Interviewer: What chemical problem does this site pose?

Designer: The target, a type II toxin-antitoxin system RelE/ParE family toxin from Pseudomonadota, offers a mostly helical surface where greasy side chains lie among charged ones. Our binder, a nanobody, has to accommodate both. Every structure and outcome here is computed, and none is measured.

Interviewer: Here are the sequences, each numbered sequentially, without an antibody numbering scheme.

Target: MKRVFKTKTFDRWARKVVSDLLLCQAASEIEQGLFEADLGGGVCKKRVAVPGRGTSGSTRTLVAKKHRSAIFFLAGREKSQPGSDFSDKEVDATKIIASRLQAADAQKLDELLAAEILKEICNGK

Starting binder: QVQLQESGGGLVQAGGSLRLSCAASGSIGRIYLGGWYRQAPGKQREFVAISLVEDIGYAGSVKGRFTISRDNAKNTVYLQMNSLEPEDTAVYYCNVWDRNGEYWGQGTQVTVSA

In silico complex, binder last:
Amino acid sequence: MKRVFKTKTFDRWARKVVSDLLLCQAASEIEQGLFEADLGGGVCKKRVAVPGRGTSGSTRTLVAKKHRSAIFFLAGREKSQPGSDFSDKEVDATKIIASRLQAADAQKLDELLAAEILKEICNGK
Amino acid sequence: QVQLQESGGGLVQAGGSLRLSCAASGSIGRIYLGGWYRQAPGKQREFVAISLVEDIGYAGSVKGRFTISRDNAKNTVYLQMNSLEPEDTAVYYCNVWDRNGEYWGQGTQVTVSA
């Protein structure tokens, strides 16, 4: 039962695209090993289905999943956007940020929450 | 192997401004997080400003008065402090992340006189 976070940048993209409820379901599935691809560095690619957008996932996310107590949603894009998928540059940048967040202790996470750099979801509210 | 040097502190009258700099040297890579913390005598260290990539956050007590920025070409993090108050008196520490780790500066004193 890991804590689930969005970065401020991810949240700006997500709030008109995918609900927190769907992200919480995706995080639960990731904990069960259900995701599209393992990109290394604790980062996976995860599709998040959005109702009314078809039967397959309509969004793709990059998620840091290797923190012992946390999951971080770091990047998202809609499947219908121009271009195919996350670029190598986007994945590389995401993996660097993931490595630092996955190494953060609880005090650092609380500082990032207080600064509103991270937003916590899936906390039973 | 990585060294952070704060500068720009000093004594200033209330209402004045200071600009702190934190220059990283040595084997520092691209900076992904820059942050400023402060500690007043007898108090716990508190966060002041944090910049993570493009996301910026401030402590409520400094929001609107302080601005964090970063110059990656110079490996330097800045804190512009405007409308300073005596309560801003503290030692200010910079905090930096790169690909390989987290680093802290030695601190610079800011003293705001009434």

Each round changes the parent, the best design so far. The binder's Val53, in CDR2, rests against the target's Ile97. Does the binder attach better after Val53Pro?

Designer: No, it is predicted to attach less well. Proline still meets Ile97, and binder Glu54 gains contact with target Thr9, so the contacts don't explain the loss. Proline may constrain the loop awkwardly.

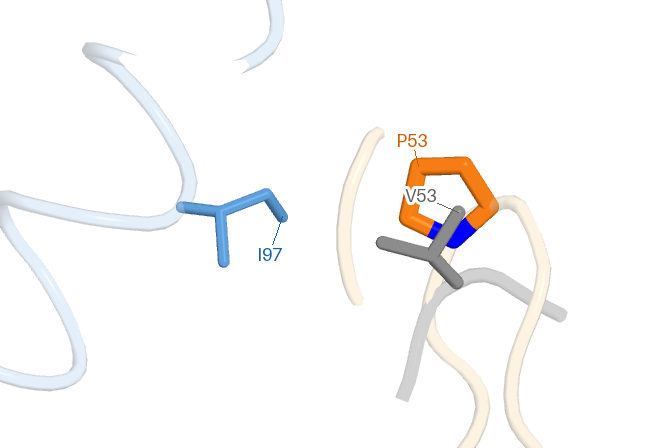
Val53Pro beside target Ile97, with the old side chain gray, the new one orange and target residues blue. Only one of the repeated predictions is pictured each time, with dashes for its possible hydrogen bonds; the text counts only contacts that most of the models share.

Interviewer: In CDR3, Glu102 forms a salt bridge with the target's Lys108. Should I worry about Glu102Asp?

Designer: No, it should enhance binding, and this becomes the parent. The shorter aspartate keeps the charge but only grazes target Arg100 and Lys108. With the salt bridge gone, the contacts offer no clear reason for the gain.

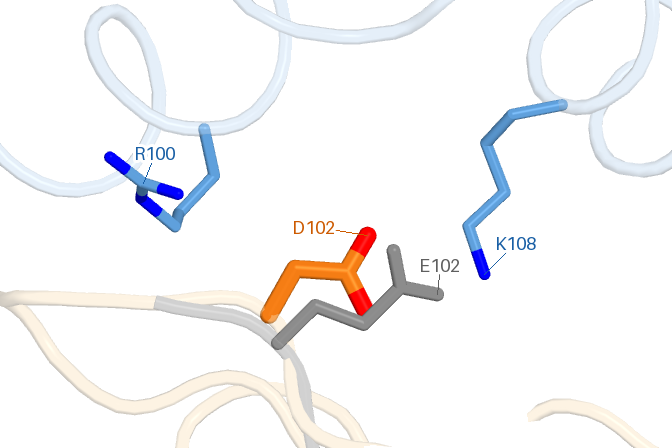
Glu102Asp with target Arg100 and Lys108.

Interviewer: Given those light contacts, does Asp102Thr favor binding or disfavor it?

Designer: The prediction disfavors it, so aspartate stays. Threonine brushes only Arg100, although binder Asp55 gains contact with target Ile117. A negative charge near these basic residues probably helps even without a salt bridge.

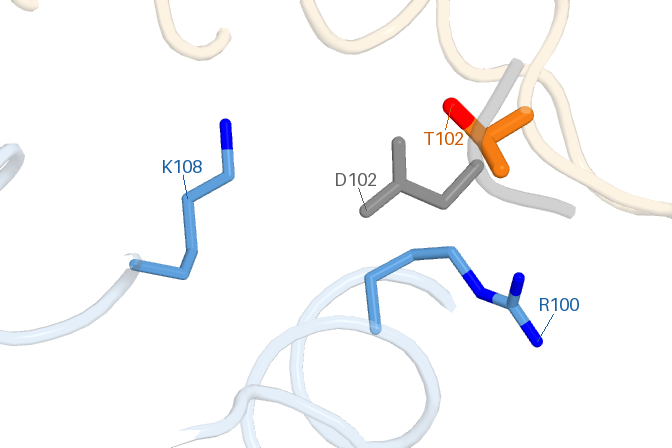
Asp102Thr with target Arg100 and Lys108.

Interviewer: Gly57, in CDR2, just skims the target's Ala115 and Ile117. Is Gly57Gln predicted to strengthen or weaken binding?

Designer: To weaken it greatly. Glutamine hydrogen-bonds to target Glu116 and lies against it and Ile117. But binder Tyr37 loses its hydrogen bond to target Lys108, while binder Phe47 and Ile50 leave target Ala114 and Leu112. A side chain here seems to push the surfaces out of register.

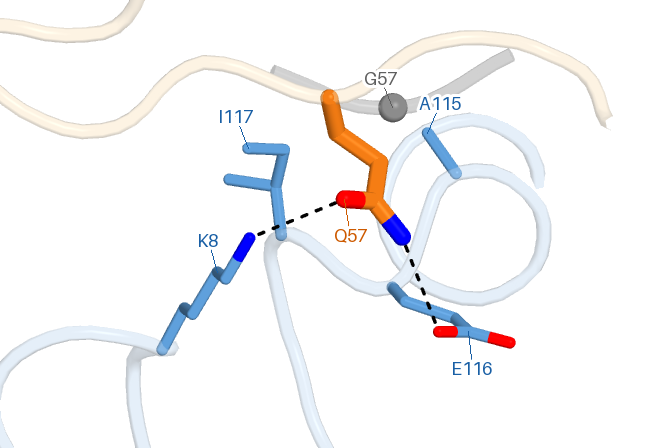
Gly57Gln with target Lys8, Ala115, Glu116 and Ile117.

Interviewer: Asp55, also in CDR2, contacts the target's Lys8, hydrogen-bonds to Thr9 and forms a salt bridge with Arg12. Does Asp55Tyr improve attachment?

Designer: No, the modelled attachment is far poorer. Tyrosine still hydrogen-bonds to Thr9 and reaches target Ile117, but lets go of Lys8 and Arg12. Across the interface, binder Trp97 loses target Leu101 and binder Arg99 loses target Ile96. I suspect the ring's bulk shifts the whole fit.

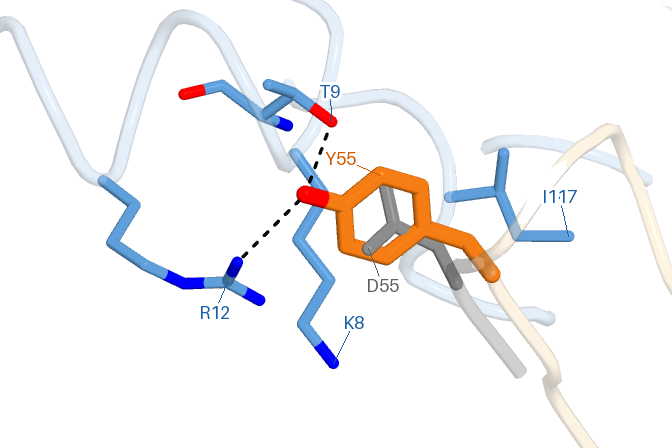
Asp55Tyr with target Lys8, Thr9, Arg12 and Ile117.

Interviewer: In the parent, that CDR3 Arg99 leans on the target's Ile96. Could Arg99Val wreck binding?

Designer: It seems to leave predicted binding alone, and the parent keeps arginine. Valine also meets Ile96, suggesting that this contact needs some hydrocarbon surface and has little use for the charge.

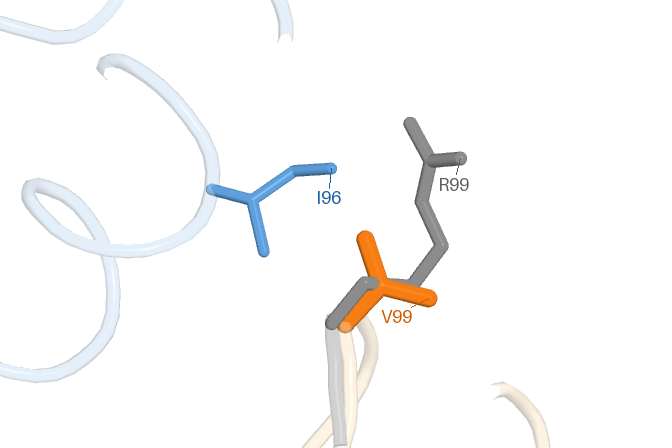
Arg99Val with target Ile96.

Interviewer: Leu52, in CDR2, sits against the target's Ile117. Does Leu52Glu favor binding or disfavor it?

Designer: It strongly disfavors it in the prediction. No reliable bound arrangement emerges, so I can't describe new contacts. Burying a carboxylate against a greasy surface is costly, which is the likely trouble.

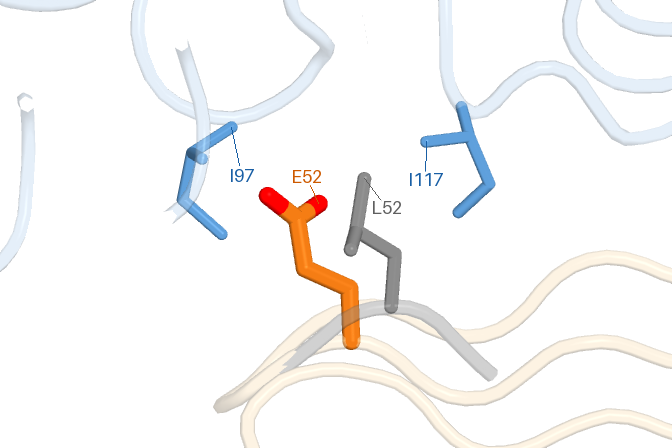
Leu52Glu with target Ile97 and Ile117.

Interviewer: Starting again from leucine against Ile117, is Leu52Phe expected to strengthen or weaken binding?

Designer: To strengthen it, and this becomes the parent, with Asp102 retained. Phenylalanine keeps Ile117 and also reaches the target's Ile97 and Leu101. Its broad ring appears to fill a hydrophobic patch that leucine only partly covers.

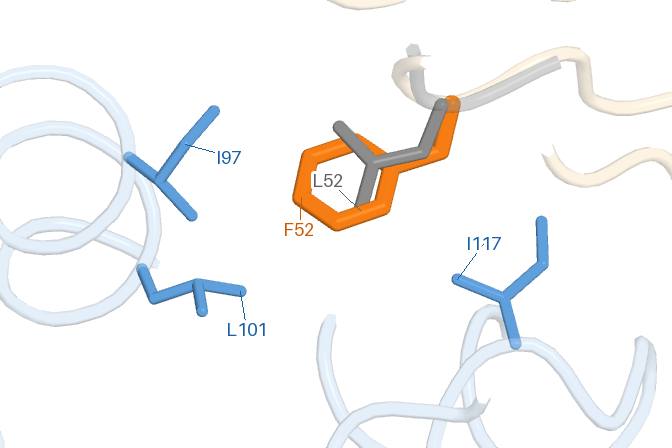
Leu52Phe with target Ile97, Leu101 and Ile117.

Interviewer: With Phe52 spanning that patch, does Phe52Met make the binder attach better?

Designer: No, it is predicted to attach less well, so phenylalanine stays. Methionine holds only Ile117, and binder Glu54 loses its salt bridge to target Arg12. Being hydrophobic apparently isn't enough, as the slim, flexible chain lacks the ring's coverage.

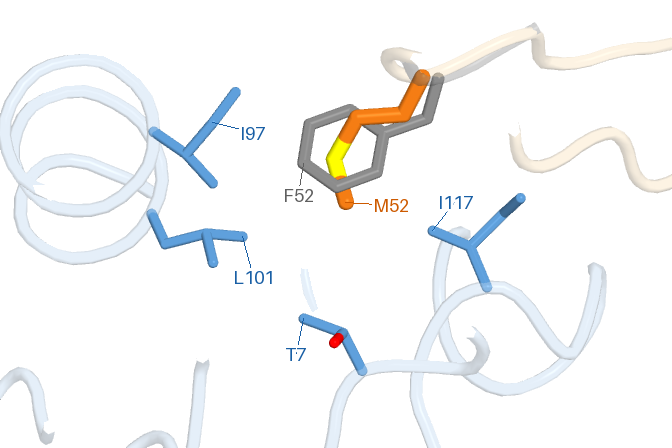
Phe52Met with target Thr7, Ile97, Leu101 and Ile117.

Interviewer: Ile50, in CDR2, nestles against the target's Leu112 and Ile117. Should Ile50Lys worry me?

Designer: Yes, binding is predicted to worsen sharply. Lysine keeps those neighbors and adds target Glu111 and Ala115, but brings its positive charge close to target Lys108. Binder Tyr32 and Phe47 also lose target Ile97 and Ala114. Repulsion and a charge in greasy surroundings probably outweigh the added contact.

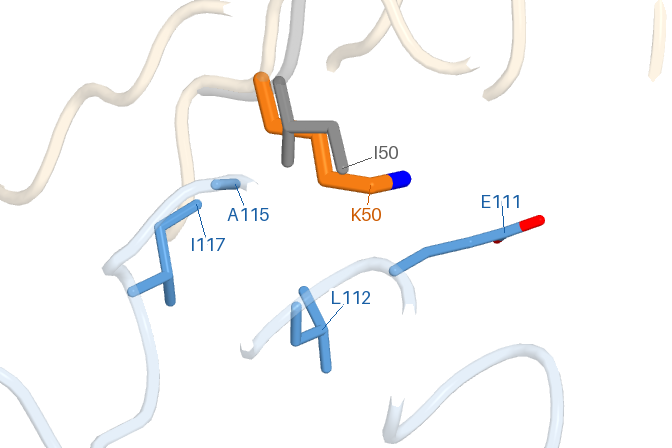
Ile50Lys with target Glu111, Leu112, Ala115 and Ile117.

Interviewer: Leu33, in CDR1, makes only glancing contact with the target's Leu112. Which way does Leu33Ser tip binding?

Designer: The prediction goes against it. Serine makes no lasting target contact, and binder Tyr32, Phe47 and Ile50 lose target Ile97, Ala114 and Leu112, respectively. Leucine may matter mainly by bracing the binding face.

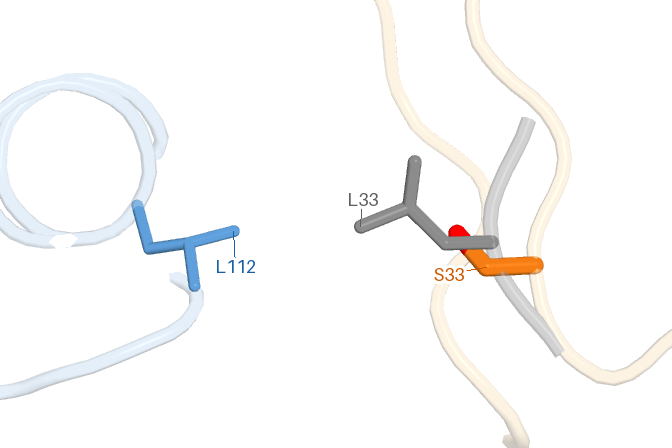
Leu33Ser with target Leu112.

Interviewer: The binder's Asn100, in CDR3, brushes the target's Arg100. Is Asn100Glu predicted to strengthen or weaken binding?

Designer: Neither; predicted binding stays about the same, and asparagine remains. Glutamate likewise only brushes the arginine. The opposite charges are probably too loosely associated to help.

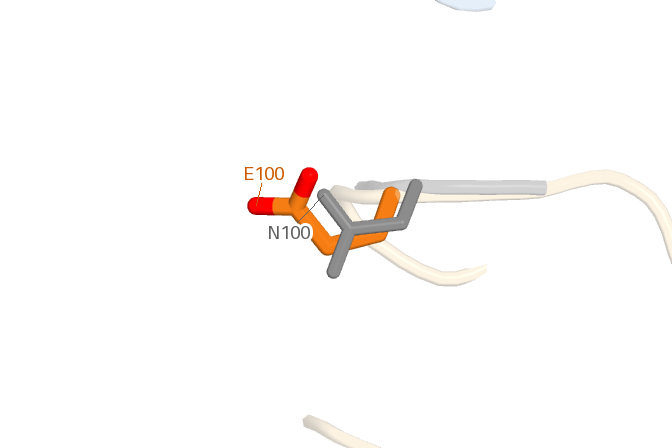
Asn100Glu, with no target residue close enough to be drawn.

Interviewer: Glu54, in CDR2, has a hydrogen bond to the target's Thr9 and a salt bridge to Arg12. Is attachment better after Glu54His?

Designer: No, it is modelled about as before, so the parent stands. Histidine makes no persistent target contact. Glutamate's bonds may add little, perhaps because water competes for them.

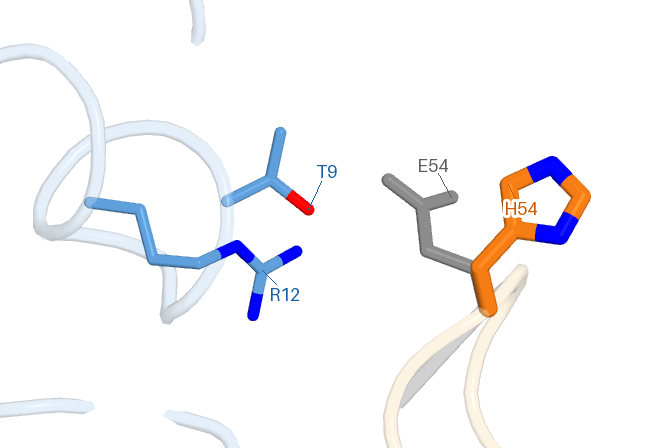
Glu54His with target Thr9 and Arg12.

Interviewer: Next door, Asp55 still engages the target's Lys8, Thr9 and Arg12. Is Asp55Ala a risk to binding?

Designer: No, predicted binding is much the same, and the parent keeps aspartate. Alanine retains only the Lys8 contact. Since the polar bonds look dispensable, size becomes the likelier explanation for tyrosine's result.

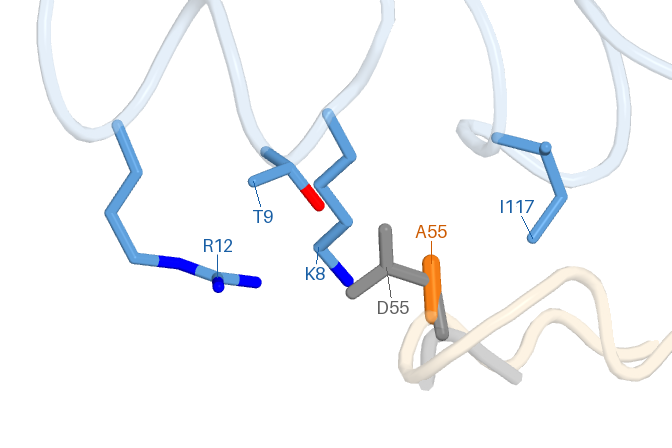
Asp55Ala with target Lys8, Thr9, Arg12 and Ile117.

Interviewer: Gly29, in CDR1, has no regular contact with the target. Does Gly29Ser favor binding or disfavor it?

Designer: Neither, by the prediction, so glycine stays. Serine also sits clear of the target, presumably with room to spare.

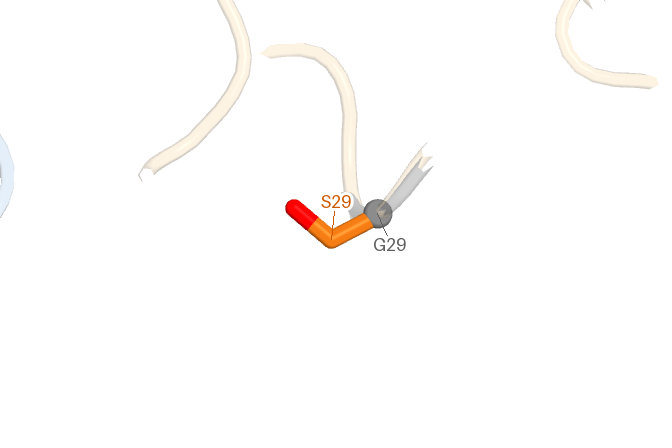
Gly29Ser, with no target residue close enough to be drawn.

Interviewer: Back to Gly57, skimming the target's Ala115 and Ile117. Would Gly57Lys strengthen or weaken binding?

Designer: It is predicted to weaken it severely. Lysine forms a salt bridge with target Glu116 but approaches the like charge of target Lys8. Binder Ile50 and Val53 lose target Leu112 and Ile97, and binder Asp55 loses its hydrogen bond to target Thr9. Uncharged glutamine also disrupts the fit, so limited room or a need for glycine's backbone flexibility is the likelier common cause.

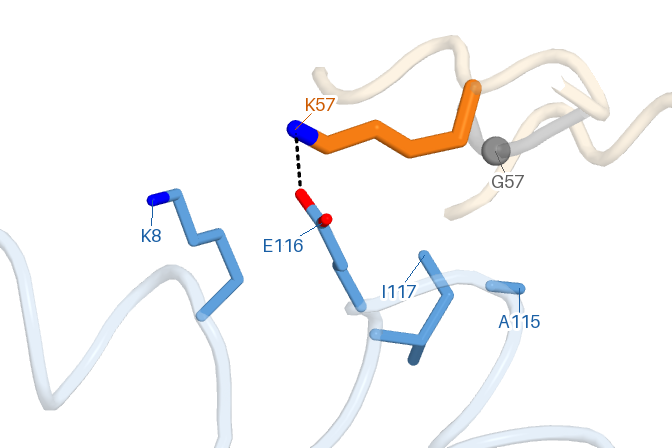
Gly57Lys with target Lys8, Ala115, Glu116 and Ile117.

Interviewer: Which design comes out best overall?

Designer: The one carrying Glu102Asp and Leu52Phe. It has a confidently modelled interface and is predicted to bind far better than the start.

Final binder: QVQLQESGGGLVQAGGSLRLSCAASGSIGRIYLGGWYRQAPGKQREFVAISFVEDIGYAGSVKGRFTISRDNAKNTVYLQMNSLEPEDTAVYYCNVWDRNGDYWGQGTQVTVSA

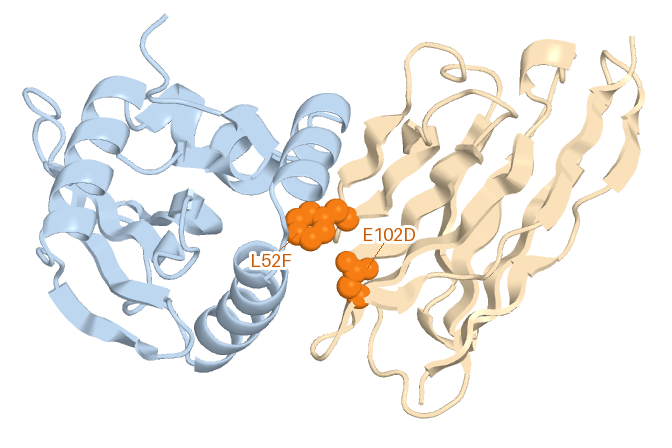
The final complex, with the target pale blue, the binder pale orange and the changed side chains Phe52 and Asp102 as orange spheres.

Interviewer: So what does this target want from a binder?

Designer: The predictions favor close hydrophobic coverage of its Ile97, Leu101, Leu112 and Ile117. On the binder, that means an aromatic ring at 52, a nonpolar side chain at 50, valine over proline at 53 and leucine's support at 33. Aspartate is the preferred residue among those tried at 102, near the target's Arg100 and Lys108.

Binder Tyr32, Tyr37, Phe47, Asn95 and Trp97 also form the interface, though no round tests them directly. Binder positions 29, 54, 99 and 100 each tolerate the change tried, and 55 accepts alanine.

The predictions argue against charge at 50 or 52, a bulky ring at 55 and long side chains in place of Gly57. A new hydrogen bond or salt bridge appears to be a poor trade when it disturbs the surrounding packing.